The target is UPF0147 protein AF_2370.1 from Archaeoglobus fulgidus.

Target sequence: MRSMAKKGLEEVLETLDRIIHDETVPRNVRRVASEIKEKLTTTDEVSLEAASAISVLEDISADPNLPMHVRTMIWNLTSQLERISVE

Starting antibody Fv, with heavy (HC) and light (LC) chains each numbered sequentially: VH: EVQLVQSGAEVKKPGASVKVSCKASGYTFTNLAIHWVRQAPGQGLEWIGGIIPSYGLTKYRQKFQGRVTMTADTSTSTVYMELSSLRSEDTAVYYCARELERDDGTSSGNGLAVWGQGTLVTVSS VL: DVQVTQSPSSLSASVGDRVTITCRSSQSLVVSSGKNALSWYLHKPGKAPQLLIYEASTRASGVPDRFSGSGSGTDFTLTISSLQPEDFATYYCMQYLRFPLTFGQGTKVEIK

All structures and binding outcomes described here were computed, not measured.

## Round 1: HC N110Y, LC S32Q

With HC N110Y and LC S32Q, the design ranked higher than the start and became the current lead. HC Asn110 had lacked a steady partner, whereas tyrosine hydrogen-bonded to target Ser61 and Trp75 and lay against Arg71 and Trp75. A ring tipped with a hydroxyl suits such a partly polar, partly aromatic patch. LC Gln32 traded serine's hydrogen bond with target Asp63 for one with Asn28. Neither mutation was tested alone.

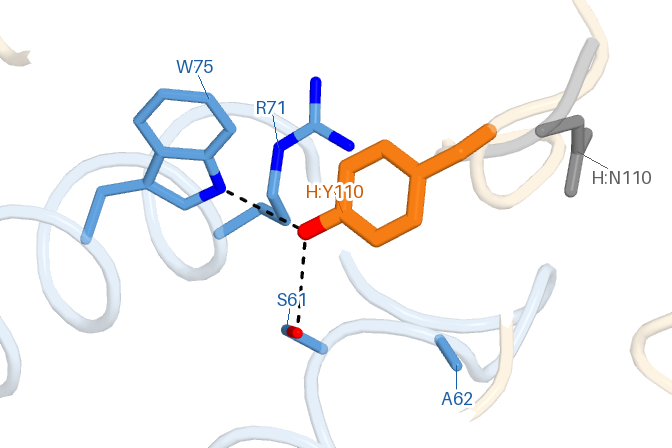
HC N110Y near target Ser61, Ala62, Arg71 and Trp75, with the old side chain gray, the new one orange and target residues blue. Here and below, any dashes link polar atoms that lie close in one sampled model; a bond that most other predictions lack is treated as absent in the text.

## Round 2: HC N31L, LC V31T

HC N31L and LC V31T left predicted affinity about level and were not kept. HC Leu31 still touched target Met68 and bonded to Arg71 through its backbone, but exchanged a hydrogen bond to Thr72 for packing against His69. LC Thr31, shaped like valine, kept its packing and added a hydrogen bond to target Asp63. Meanwhile, HC Gly105 lost its backbone bond to target Met68. Gains and losses may have cancelled.

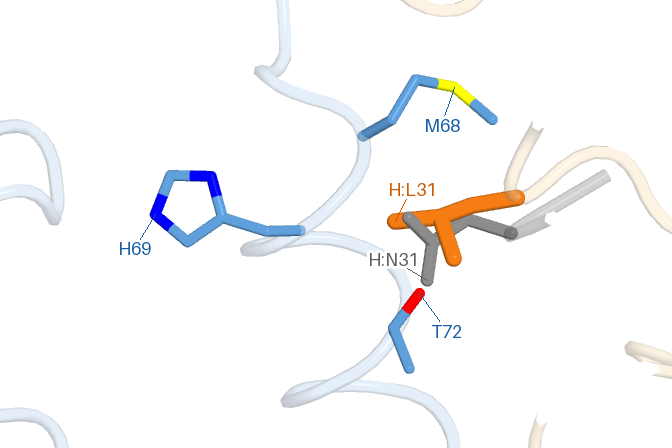
HC N31L beside target Met68, His69 and Thr72.

## Round 3: HC K59L, R102Y, T106L

The combination of HC K59L, R102Y and T106L scored far below the current lead. HC Lys59 had rested on target Trp75, hydrogen-bonded to Thr78 and formed a salt bridge with Glu82. HC Thr106 had bonded to the backbone of target Pro64, a residue HC Arg102 only grazed. Leucine side chains cannot make polar bonds, a possible cause, but no reliable pose emerged to check this.

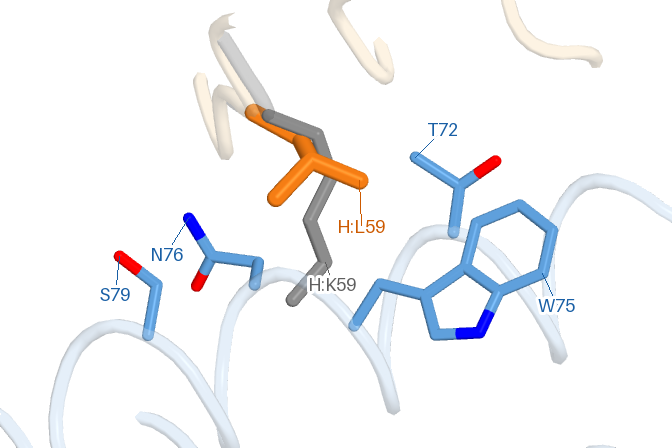
HC K59L with target Thr72, Trp75, Asn76 and Ser79, the old binder overlaid on the new pose.

## Round 4: HC N31Q, A33W, LC E55I

After HC N31Q, HC A33W and LC E55I, predicted affinity fell sharply. HC Asn31 had contacted target Met68, Arg71 and Thr72, HC Ala33 had sat against target Trp75, and LC Glu55 against target Pro64. Tryptophan may have been too bulky for alanine's place, although the new complex was too uncertain to assign blame.

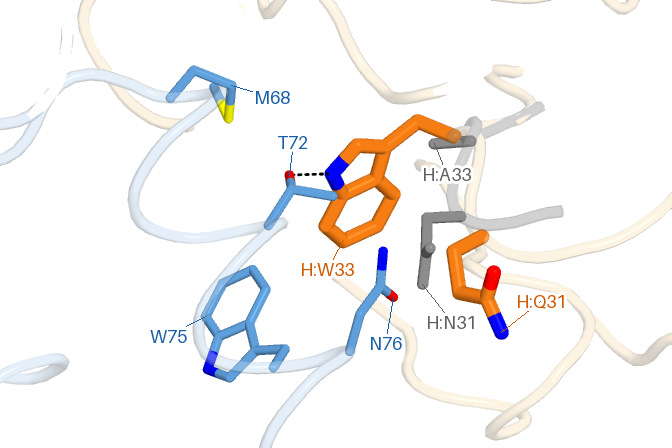
HC N31Q and A33W with target Met68, Thr72, Trp75 and Asn76, the old binder overlaid on the new pose.

## Round 5: HC N31M, Y110D

HC N31M with HC Y110D came out behind in the prediction. HC Met31 made the same contacts as the leucine tolerated in round 2. HC Asp110, however, gave up tyrosine's hold on target Ser61, Arg71 and Trp75 and merely brushed Ala62 and Pro64. Losing the ring's reach and surface was therefore the likelier cause.

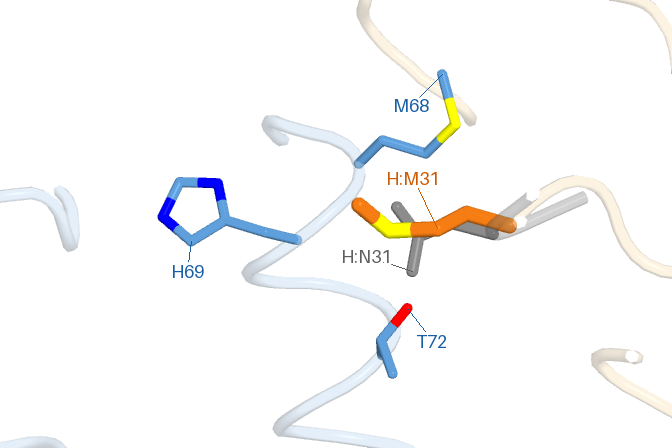
HC N31M beside target Met68, His69 and Thr72.

## Round 6: HC G105W, LC R98V

The design carrying HC G105W and LC R98V was far inferior by the score. HC Gly105 had paired backbone to backbone with target Met68, while LC Arg98 had touched target Ser55 and formed a salt bridge with Asp59. Glycine permits loop shapes that tryptophan resists, and valine has no charge. Either could have mattered, but the binder could not be placed with confidence.

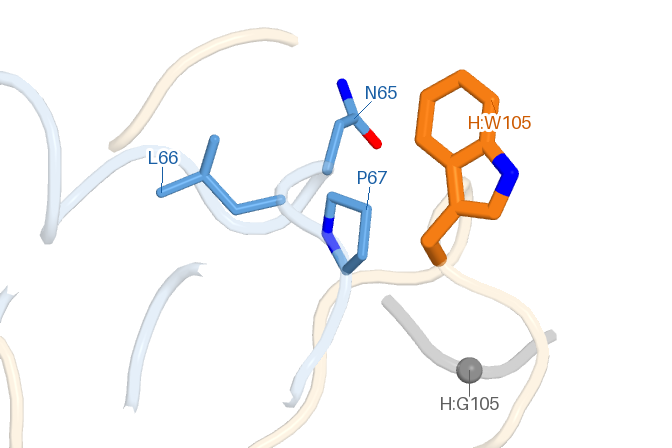
HC G105W near target Asn65, Leu66 and Pro67.

## Round 7: HC T106G, LC Q32I

HC T106G plus LC Q32I ranked lower than the current lead. HC Thr106 had bonded to the backbone of target Pro64 and packed against Asn65 and Leu66, whereas glycine only skimmed that loop. LC Ile32 could not replace glutamine's hydrogen bond to target Asn28. Each mutation removed a polar side chain with little in return, which probably contributed.

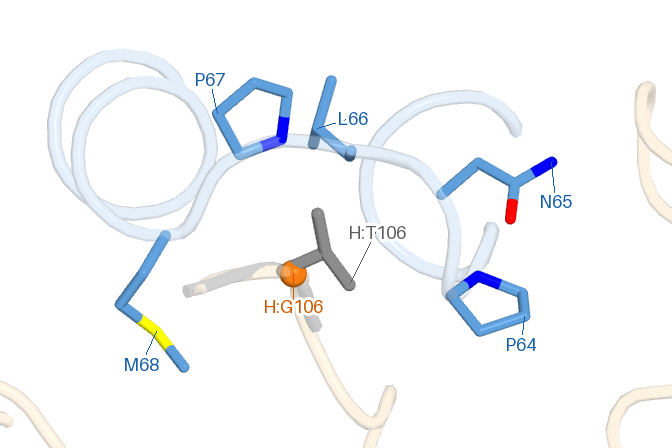
HC T106G along target Pro64, Asn65, Leu66, Pro67 and Met68.

## Round 8: HC N31L, LC V31T, L97K

With HC N31L, LC V31T and LC L97K, predicted affinity rose slightly, and all three entered the current lead. HC Leu31 again reached target His69, and LC Thr31 rested on target Asp63. LC Lys97 preserved leucine's packing against target Asp59 and added a salt bridge, as a hydrocarbon stem with a charged tip can. Only L97K separated this design from round 2, suggesting that the charge pair supplied the small gain.

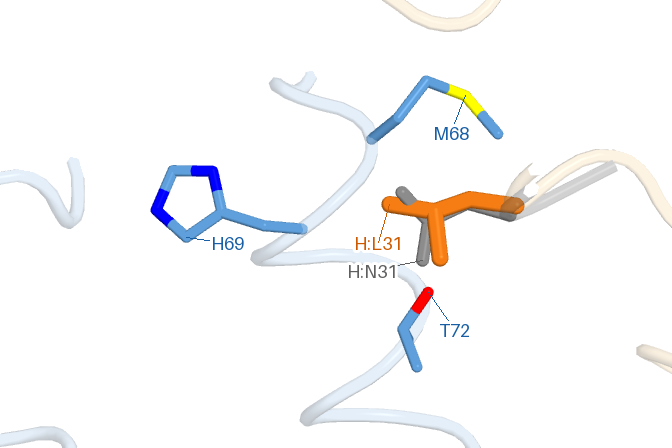
HC N31L with target Met68, His69 and Thr72.

## Round 9: HC K59W, LC T31N, E55M

HC K59W, LC T31N and LC E55M together came out far behind in the prediction. In the current lead, HC Lys59 had paired with target Glu58 and contacted Trp75 and Thr78. LC Thr31 and Glu55 had lain against target Asp63 and Pro64, respectively. No dependable pose was found. As in round 3, losing the lysine was a plausible cause, but LC Glu55 had also been replaced in round 4.

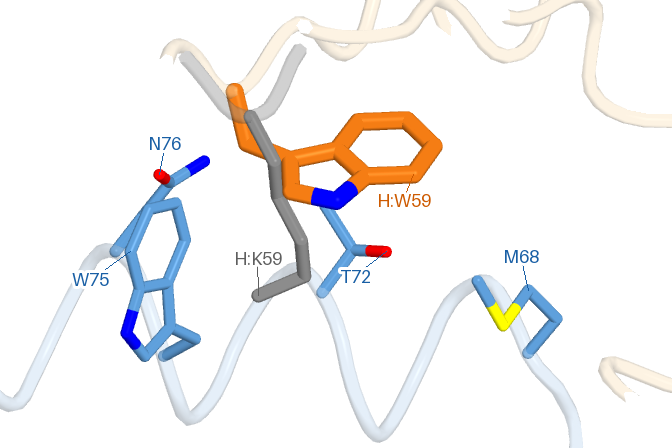
HC K59W with target Met68, Thr72, Trp75 and Asn76, the old binder overlaid on the new pose.

## Round 10: LC K35L, F99N

LC K35L and LC F99N scored below the current lead. LC Leu35 met target Pro64 as lysine had, and LC Asn99 kept phenylalanine's contact with target Glu58 while adding a hydrogen bond. These local contacts did not explain the drop. The cost may have arisen elsewhere, since HC Gly105 and Thr106 lost contacts with target Asn65, Leu66 and Met68.

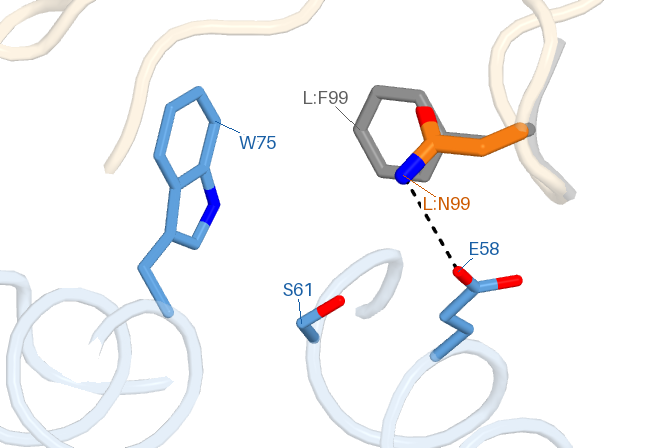
LC F99N near target Glu58, Ser61 and Trp75.

## Round 11: HC T58E, S107Y, LC R98S

Combining HC T58E, HC S107Y and LC R98S made predicted affinity fall steeply. HC Glu58 gained a backbone bond to target Ser79, and LC Ser98, like the arginine in the current lead, made only glancing contact. HC Tyr107 engaged target Arg71 but lost serine's backbone pairing with Leu66, and neighbouring contacts with Asn65 and Met68 vanished too. The large ring may have displaced the third HC binding loop.

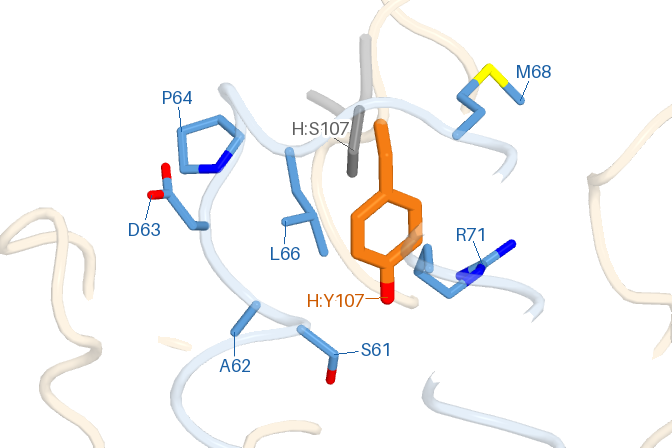
HC S107Y among target Ser61, Asp63, Pro64, Leu66, Met68 and Arg71.

## Round 12: HC L32A, LC F99L

HC L32A with LC F99L roughly tied with the current lead, which stayed in place. The smaller side chains gave up packing against target Met68 and Glu58, respectively, and HC Tyr110 lost target Ser61 and Ala62. New contacts may have compensated: HC Ile52 reached target Thr72, and HC Lys59 bonded to target Ser79 and the Trp75 backbone.

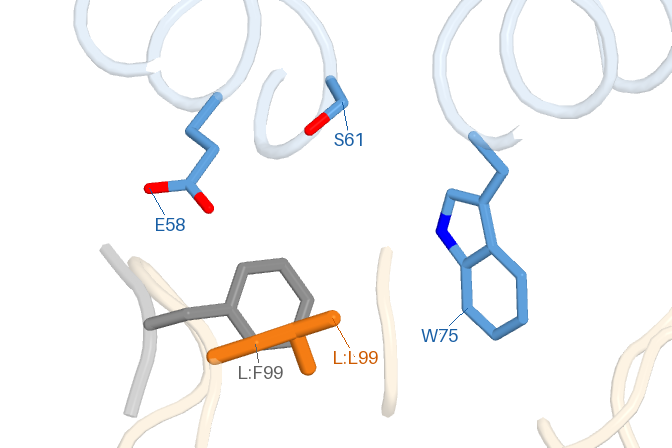
LC F99L near target Glu58, Ser61 and Trp75.

## Round 13: HC Y110N, LC K35S, K97L

The variant with HC Y110N, LC K35S and LC K97L was inferior by the score. HC Asn110 scarcely reached target Arg71 and lost tyrosine's other contacts. LC Leu97 still touched target Asp59 but without the salt bridge, while LC Ser35 stayed against target Pro64. The result agreed with rounds 1, 5 and 8, though it could not divide the loss among the mutations.

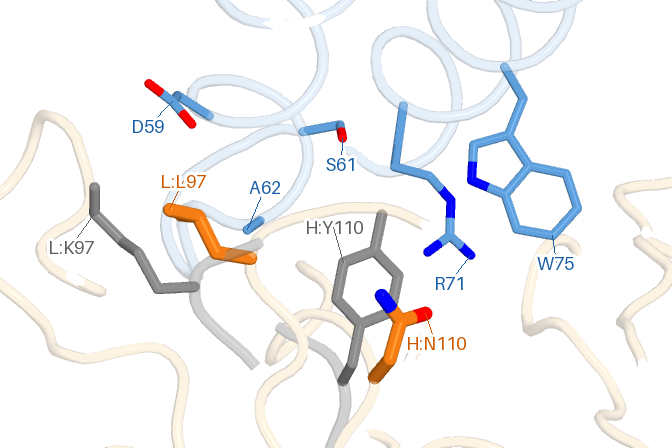
HC Y110N and LC K97L with target Asp59, Ser61, Ala62, Arg71 and Trp75.

## Round 14: LC Q32Y, K97R

LC Q32Y and LC K97R came out ahead in the prediction, and both were kept. LC Tyr32 gave up glutamine's bond to target Asn28, packed against Ile60 and bonded through its backbone to Asp63. LC Arg97 retained the packing and salt bridge with target Asp59 and also bonded to its backbone, a task suited to arginine's broad, donor-rich tip. LC Arg98 regained its salt bridge to the same aspartate. Either mutation, or both, could have produced the gain.

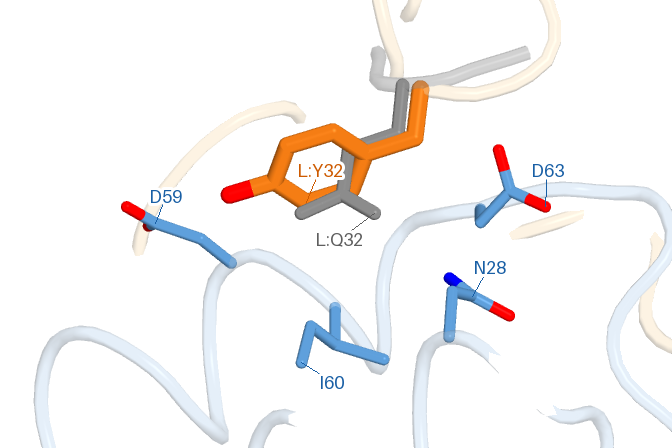
LC Q32Y near target Asn28, Asp59, Ile60 and Asp63.

## The final design

The round 14 design was the best overall and ranked far higher than the start, with a confidently predicted interface. It differed from the start by HC N31L and N110Y and by LC V31T, S32Y and L97R.

Final sequence: VH: EVQLVQSGAEVKKPGASVKVSCKASGYTFTLLAIHWVRQAPGQGLEWIGGIIPSYGLTKYRQKFQGRVTMTADTSTSTVYMELSSLRSEDTAVYYCARELERDDGTSSGYGLAVWGQGTLVTVSS VL: DVQVTQSPSSLSASVGDRVTITCRSSQSLVTYSGKNALSWYLHKPGKAPQLLIYEASTRASGVPDRFSGSGSGTDFTLTISSLQPEDFATYYCMQYRRFPLTFGQGTKVEIK

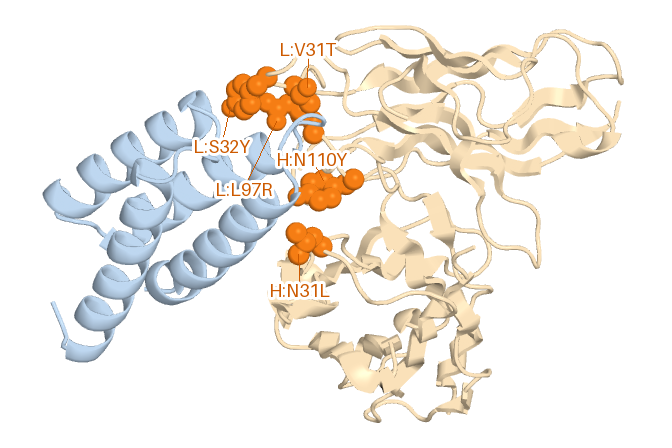
The final complex, with the target pale blue, the binder pale orange and side chains that differ from the start as orange spheres.

## What the predictions favored

The predictions favored tyrosine at HC 110, against target Ser61, Arg71 and Trp75, and a long, positive side chain at LC 97, facing target Asp59. Arginine there, combined with LC Tyr32 against target Ile60, scored best. Around these, HC Glu99 paired with target Arg71, HC Lys59 spanned target Glu58, Trp75 and Thr78, and the small, polar LC Thr31 and Ser33 bonded to target Asp63. The compact HC Gly105, Thr106 and Ser107 followed target Asn65 to Met68, relying partly on backbone hydrogen bonds.

HC 31, HC 32 and LC 99 tolerated some aliphatic replacements. The predictions disfavored designs that put bulky rings at HC 33, 105 or 107, shortened HC Tyr110, or replaced HC Lys59, HC Thr106, LC Lys35, LC Glu55 or LC Arg98. Each of those mutations came with others, so these cautions remain inferences.